The target is the liver-like fatty acid-binding protein of Liolophura japonica.

Target sequence: MDKFVGKWEQTATENMENYLKATDVPESDIKKALELLGSGLHETIEISGNDVTITESGNTSSNQQVKKGTLGQEVDFTYHSGQTCKLLFSLEGGDLVETTKGKHTTRVVRKVDGNTMTHLLTAGNVTATRTFKKP

Starting binder: MTIEEMRERIREQRRRLEELAKSMGMSPEYRKEFEQILEYMENVVKSPISEEEAEEKFEEGEEEFEEKIEFFLRGLR

This is the structural model for those sequences.
């Protein structure tokens, strides 16, 4: 659990365009969404007992998204857009797994190896990768 | 930029907003924030002001609209 804690800087992505399409981002917004994913994203992970808080932030404006949950407990989560989903954090083989169930079912597997964290994102039959480093 | 070009850009941004809301879902409250920016831009094109002043205010509205789109897109993960 402690290996996930900290502030992580995104350094690479793979196949995110197809992931965004699989989650119904309109074609006209794909280019902008990819640009936002490629620019200075940070993820801060805080863990207290079984309570997980994950904050994603960028370089522009104070725009942040905060997801909070307790391991093994499904909770309601509302995106900034007002969209809602069921959010679940779990541990699977030492990996931190985030499952969301709303209009789409998505899964993010977080794996840490030293100072590198990898996200494996899945929506439908599409898999994408985000790579992070600890500064 | 002409007044008619400004009107065409407003129509384009309104179509963009409608597609985004339909495809991804959007709360009425969040949708209203976008609509307030579009209303500001519409009022600029109706104002009895110089074309130069209108263009400046319109571009400020466009910047605000784009920033809110970016906020929406960041929140989709």

All structures and binding effects described here are computed estimates that only experiments could confirm.

## Round 1: positions 43, 56 and 74

The binder received aspartate in place of Asn43, arginine in place of Glu56 and leucine in place of Arg74. Of these, only Arg74, in the tail after helix 3, had steady contacts, resting on the target's Leu36 and Asn63.

The variant scored level with the starting design, which remained the current lead. Leu74 added the target's Leu41 and Glu56 to those contacts, to no evident benefit, while the other two positions stayed out of the interface.

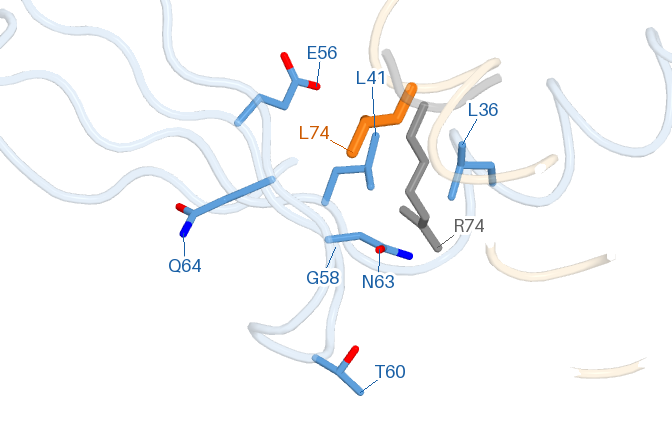
Leucine (new, orange) in place of Arg74 (old, gray), with target residues in blue, including Leu36, Leu41, Glu56 and Asn63. Only one of the repeated predictions is pictured each time, with dashes for its possible hydrogen bonds; some don't hold up in repeat predictions, and the text doesn't count them.

## Round 2: positions 12 and 69

Tyrosine went in place of Glu12 in helix 1, and valine in place of Ile69 in helix 3. Glu12 had no steady partner, and Ile69 only grazed the target's Asp29.

Predicted stability was essentially unchanged, and neither mutation was kept. Both new residues stayed as peripheral as the old ones.

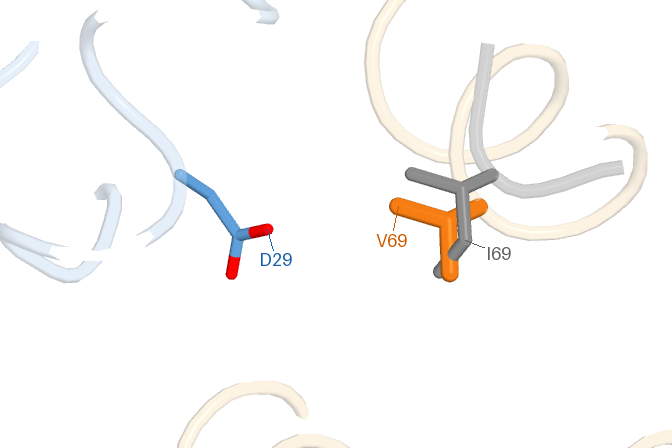
Valine in place of Ile69, near the target's Asp29.

## Round 3: positions 25 and 72

This round put asparagine in place of Gly25, a loop residue brushing the target's Ser81 and Gln83, and histidine in place of Phe72, which lay against the target's Ser81.

The pair was predicted to destabilize the complex and was dropped. No reliable binding arrangement emerged. The loop may need glycine's flexibility, or histidine may be too polar for its site.

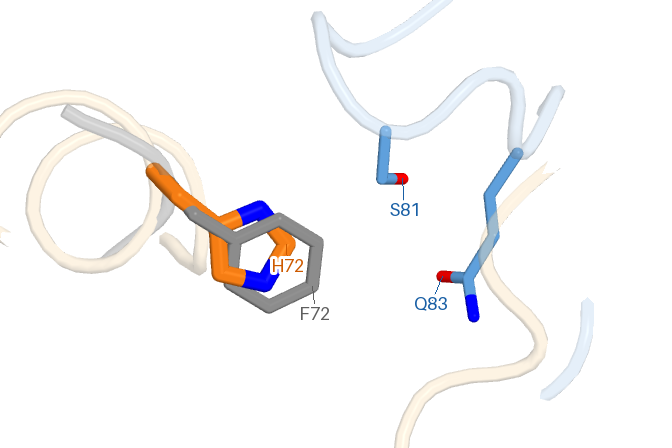
Histidine in place of Phe72, with the target's Ser81 and Gln83.

## Round 4: positions 71 and 77

Glutamine was tried in place of Phe71, with alanine in place of Arg77. Phe71 had covered the target's Asn63 and His80. Arg77, the binder's last residue, formed a salt bridge with the target's Glu56 but sat near its like-charged Arg130.

The result scored about the same as the current lead, which stayed. Gln71 retained only the His80 contact, and Ala77 met the target's Leu37. Losing an attraction and a repulsion together may have evened out.

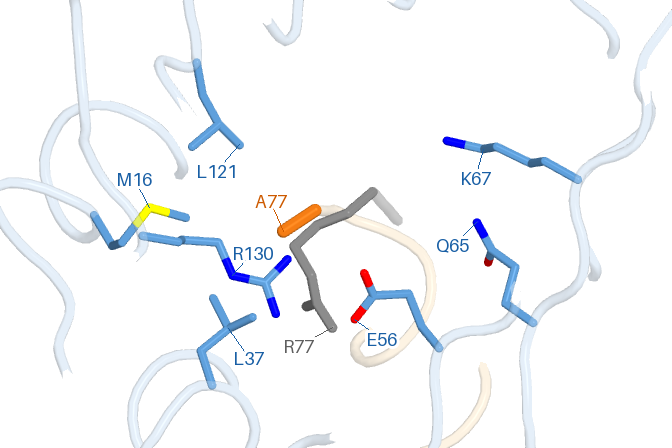
Alanine in place of Arg77, with the target's Leu37, Glu56 and Arg130.

## Round 5: positions 16 and 23

Helix 1 took asparagine in place of Arg16 and tyrosine in place of Ser23. Arg16 had formed a salt bridge with the target's Asp29. Ser23 touched the target's Pro26 and hydrogen-bonded to its Asp24 backbone and Lys103.

This variant scored below the current lead and was discarded. Its placement was too uncertain to read contacts from, though the loss of a charge pair and crowding by the ring are both plausible causes.

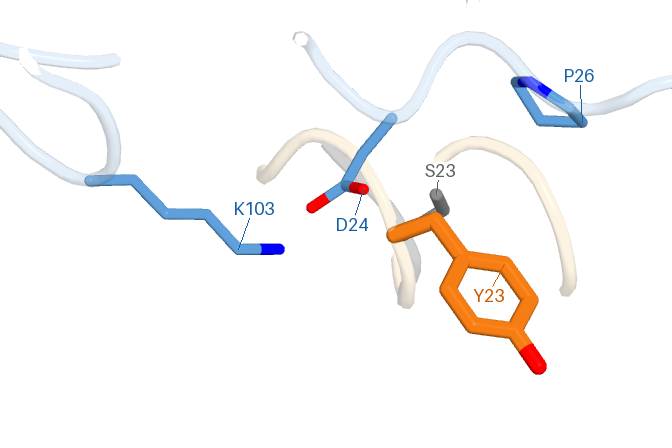
Tyrosine in place of Ser23, overlaid on the earlier pose, with the target's Asp24, Pro26 and Lys103.

## Round 6: positions 19, 23 and 30

The mutations were alanine in place of Glu19, glutamine in place of Ser23 and phenylalanine in place of Tyr30. The first two had flanked the target's Pro26, while Tyr30, in helix 2, leaned on its His80 and Ser81.

Together they were predicted to stabilize the complex, and this became the current lead. All three positions kept their partners, including the hydrogen bonds at 23, and the backbone of the binder's Arg74 and Gly75 now bonded to the target's Gln65. Shedding a charge and a hydroxyl may have made burial cheaper, but no single mutation can be credited.

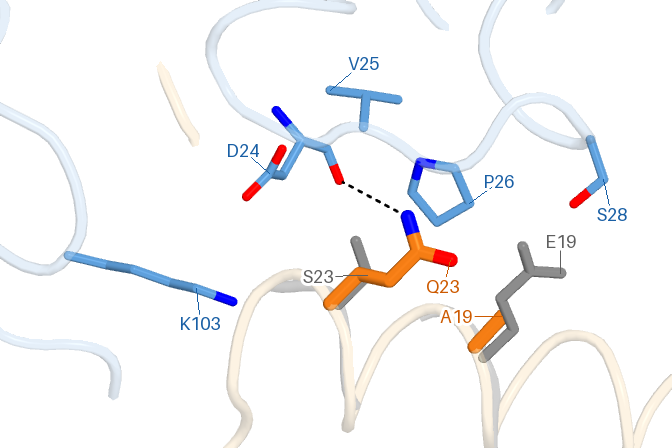
Glutamine in place of Ser23 and alanine in place of Glu19, with the target's Asp24, Pro26 and Lys103.

## Round 7: positions 73 and 74

Next came phenylalanine in place of Leu73 and leucine in place of Arg74. Leu73 had lain along the target's helical Asp29, Lys32, Ala33 and Leu36, and Arg74 touched its Leu36, Asn63 and Gln65.

The pair scored above the current lead and was carried forward. Phe73 sat on the target's Val25, Asp29 and Ala33, and Leu74 moved to its Glu56, Ser57, Asn63 and Gln64. The binder's Phe72 and Leu76 reached the target's Gln83, although Glu66 lost its salt bridge to the target's Lys32. Since Leu74 had brought no gain in round 1, it may need the neighbouring ring, or Phe73 may supply the benefit.

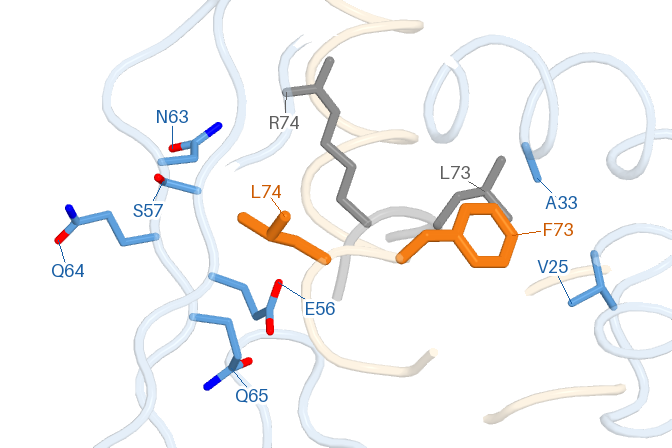
Leucine in place of Arg74 and phenylalanine in place of Leu73, with the target's Val25, Ala33, Glu56 and Asn63.

## Round 8: positions 23 and 66

Tryptophan went in place of Gln23, the partner of the target's Asp24, Pro26 and Lys103. Tyrosine went in place of Glu66, which rested on the target's Lys32.

A large destabilization was predicted, and both were rejected. Trp23 actually added the target's Thr23 and Val25, and Tyr66 its Leu36, but the binder's Met24 came off the target's Pro26. As with tyrosine earlier, a ring at 23 may crowd this loop, though removing the acid beside Lys32 could also matter.

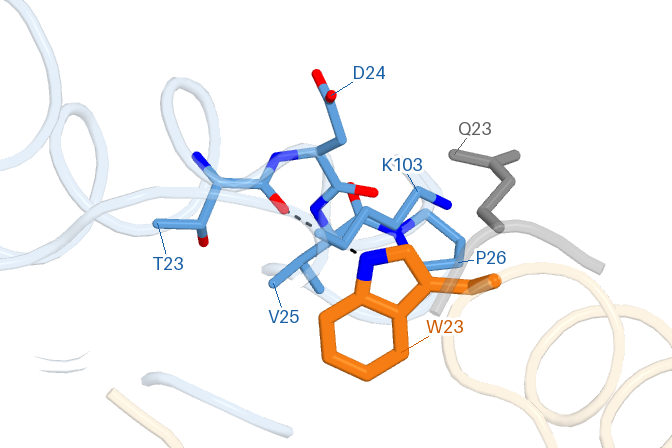
Tryptophan in place of Gln23, with the target's Thr23 through Pro26 and Lys103.

## Round 9: positions 16, 74 and 76

This variant carried tryptophan in place of Arg16 and phenylalanine in place of both Leu74 and Leu76. Arg16 had paired with the target's Asp29, Leu74 lay by its Glu56 and Asn63, and Leu76 touched its Tyr79 and Gln83.

It scored far below the current lead, which stood. Trp16 hydrogen-bonded to Asp29, Phe74 moved to the target's Met16, Leu20 and Leu37, and Phe76 to its Ser81. The binder shifted, pulling its Ala19 and Leu20 off the target's Pro26, so the rings seemingly fitted only at the expense of helix 1.

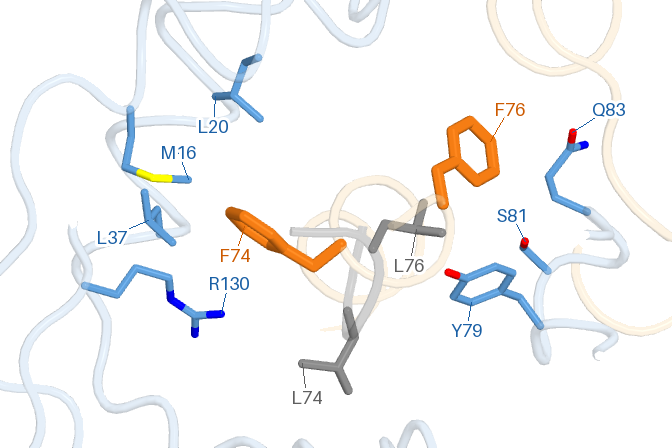
Phenylalanine in place of Leu74 and Leu76, with the target's Met16, Leu20, Leu37 and Ser81.

## Round 10: positions 20 and 77

The binder took lysine in place of Leu20, which sat on the target's Pro26, and alanine in place of Arg77, by then against the target's Met16 and Leu37 and still near Arg130.

These mutations were predicted to destabilize the complex and were not kept. Lys20 formed a salt bridge with the target's Asp29 while the binder's Arg16 lost its own, the binder shifted, and Ala77 made only glancing contacts. Alanine had been tolerated in round 4, making lysine the likelier cause.

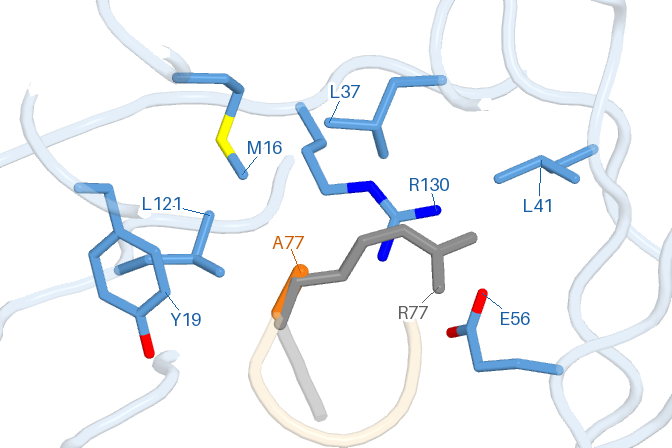
Alanine in place of Arg77, with the target's Met16, Leu37 and Arg130.

## Round 11: positions 24 and 67

Tryptophan was placed at the end of helix 1, in place of Met24, along with leucine in place of Glu67. Met24 had lain across the target's Asp24, Val25 and Pro26, with a backbone bond to its Gln83. Glu67 just skimmed the target's Thr60, Ser61 and Asn63.

The variant fell far below the current lead and was dropped. The prediction gave no dependable arrangement, but an oversized ring at the closely engaged position 24 is a reasonable suspect.

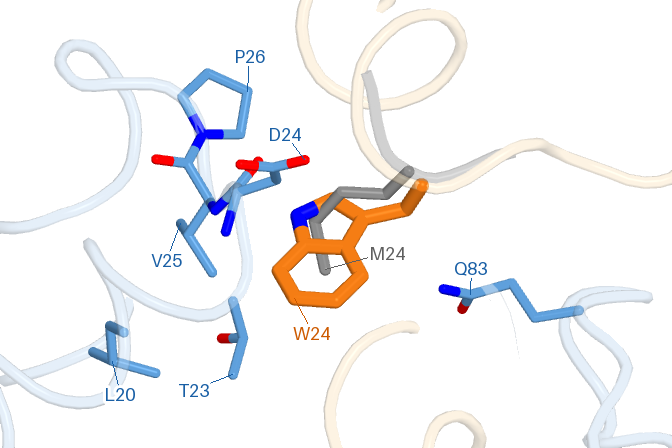
Tryptophan in place of Met24, overlaid on the earlier pose, with the target's Asp24, Val25, Pro26 and Gln83.

## Round 12: positions 71 and 77

Methionine went in place of Phe71, against the target's Asn63 and His80, and glutamate in place of Arg77, near the target's Met16, Leu37 and Arg130.

The combination was predicted to stabilize the complex and became the current lead. Met71 kept both partners, and the binder's Glu67 and Glu70 gained hydrogen bonds to Asn63. Glu77 touched the target's Leu121 and formed a salt bridge with Arg130, though it sat near the target's acidic Glu56. Relieving the arginine repulsion may have helped, as may a more flexible side chain at 71.

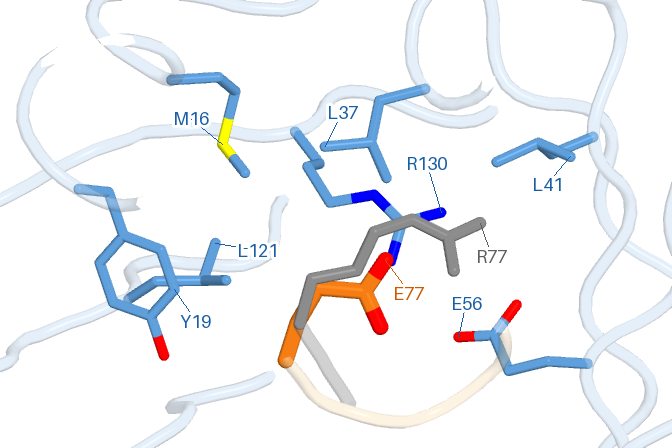
Glutamate in place of Arg77, with the target's Glu56, Leu121 and Arg130.

## Round 13: positions 20 and 24

Helix 1 received phenylalanine in place of Leu20, which touched the target's Pro26 and Asp29, and valine in place of Met24, which spanned the target's Asp24 to Pro26.

Scoring far below the current lead, the pair was discarded. Phe20 held the same partners, but Val24 lost all the packing and made only a backbone bond to the target's Gln83. Valine was probably too short to stand in for methionine.

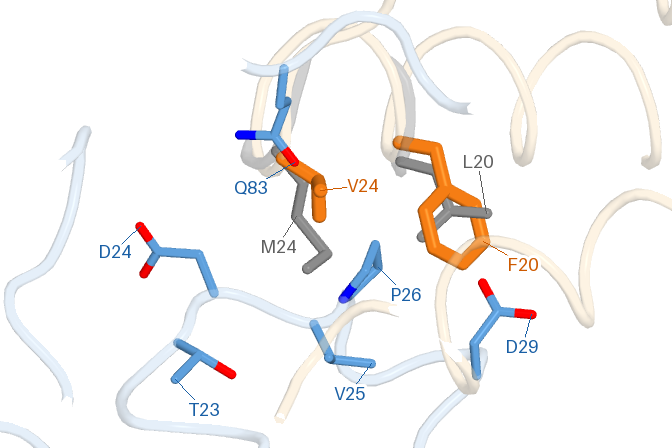
Valine in place of Met24 and phenylalanine in place of Leu20, with the target's Asp24, Val25, Pro26 and Asp29.

## Round 14: positions 69 and 77

This round combined valine in place of Ile69, which grazed the target's Leu36, with alanine in place of Glu77, which sat between the target's Arg130 and Glu56.

It scored above the current lead and took over. Val69 settled onto Leu36, Ala77 hydrogen-bonded to Arg130 through its backbone, and the binder's Met71 reached the target's Gln65. Alanine may have kept a link to Arg130 without repelling Glu56. Both mutations had appeared earlier without a gain, so the benefit seemed to depend on context.

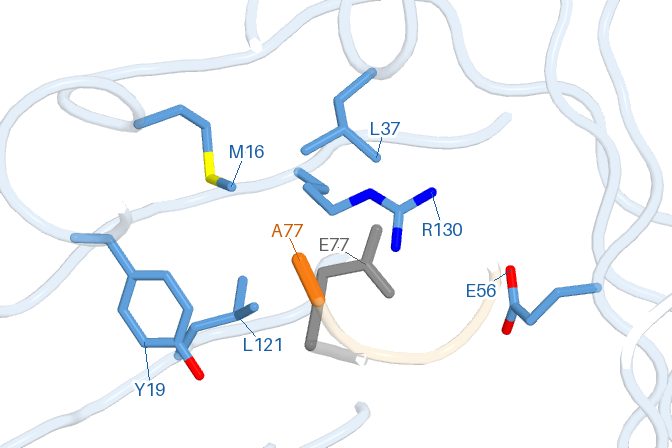
Alanine in place of Glu77, with the target's Glu56, Leu121 and Arg130.

## Round 15: positions 55 and 76

Glutamine went in place of Glu55, a helix 3 residue with no steady target contact, and methionine in place of Leu76, which rested on the target's Tyr79 and Gln83.

Predicted stability hardly moved, so the current lead was retained. Gln55 stayed clear of the target and Met76 kept both partners, suggesting that either aliphatic chain suits that spot.

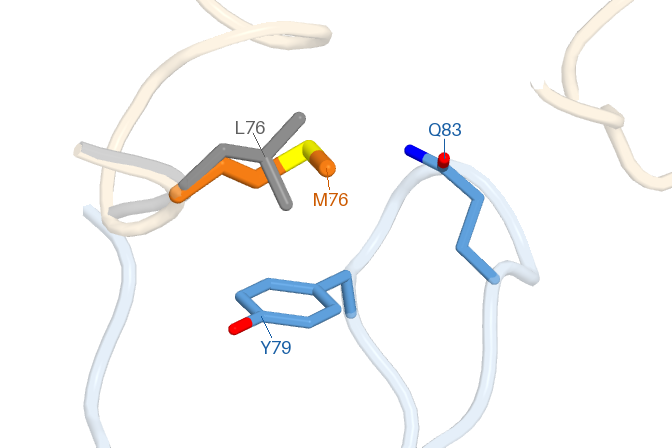
Methionine in place of Leu76, with the target's Tyr79 and Gln83.

## Round 16: positions 24 and 70

The binder took tyrosine in place of Met24, on the target's Asp24 to Pro26, and glycine in place of Glu70, which touched the target's Leu36 and hydrogen-bonded to its Ser61 and Asn63.

The pair was predicted to destabilize the complex severely and was rejected. The binder shifted, Tyr24 hydrogen-bonded to the target's Asp29, and the binder's Arg16 lost its salt bridge there. Gly70 made only faint contacts and may also have weakened helix 3, so either mutation could be responsible.

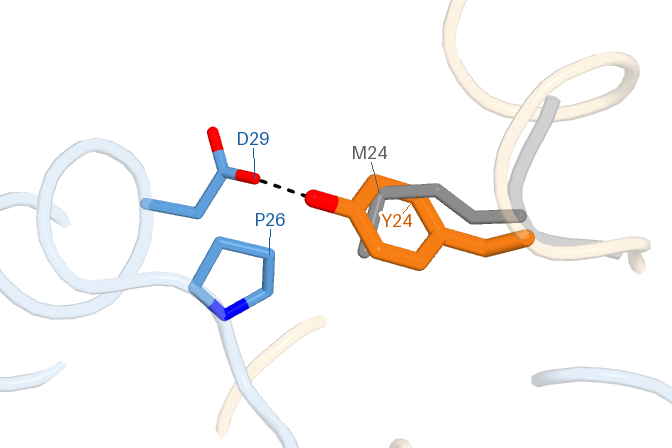
Tyrosine in place of Met24, with the old binder overlaid on the new pose and the target's Pro26 and Asp29 shown.

## The resulting design

The best design came from round 14 and scored far above the start, with a confidently modelled interface. It had acquired Ala19, Gln23, Phe30, Val69, Met71, Phe73, Leu74 and Ala77.

Final binder: MTIEEMRERIREQRRRLEALAKQMGMSPEFRKEFEQILEYMENVVKSPISEEEAEEKFEEGEEEFEEKVEMFFLGLA

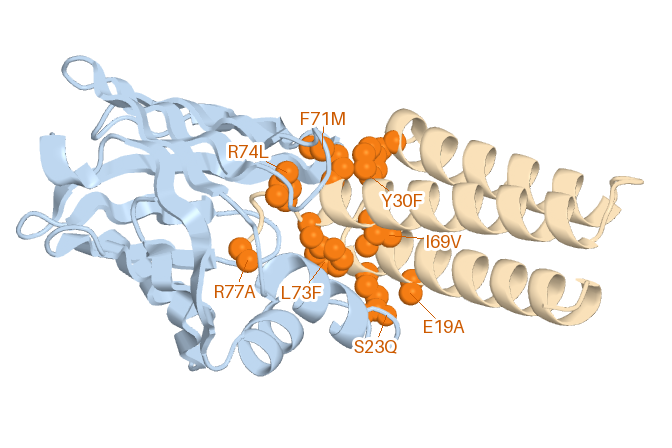
The final complex, with the target in pale blue, the binder in pale orange and the mutated side chains as orange spheres.

## What the predictions favor

On helix 1, the predictions favor the binder's Ala19, Leu20 and flexible Met24 around the target's Pro26, with Gln23 bonding to the target's Asp24 backbone and Arg16 pairing with its Asp29. The binder's Ser27 and Phe30 hold the target's Ser81 loop.

On helix 3, they favor Glu66 beside the target's Lys32, Glu70 bonding to its Ser61 and Asn63, and hydrophobic Val69, Met71, Phe72 and Phe73. The tail did best with aliphatic residues at 74 and 76 and a small, uncharged side chain at 77, between the target's Glu56 and Arg130.

The things to avoid are rings at binder positions 23, 74 and 76, a ring or short chain at 24, lysine at 20, glycine at 70 and the loss of Arg16, although each was tested only alongside other mutations. Extra contacts or salt bridges brought no predicted gain when they came with a loosened hold on the target's Pro26.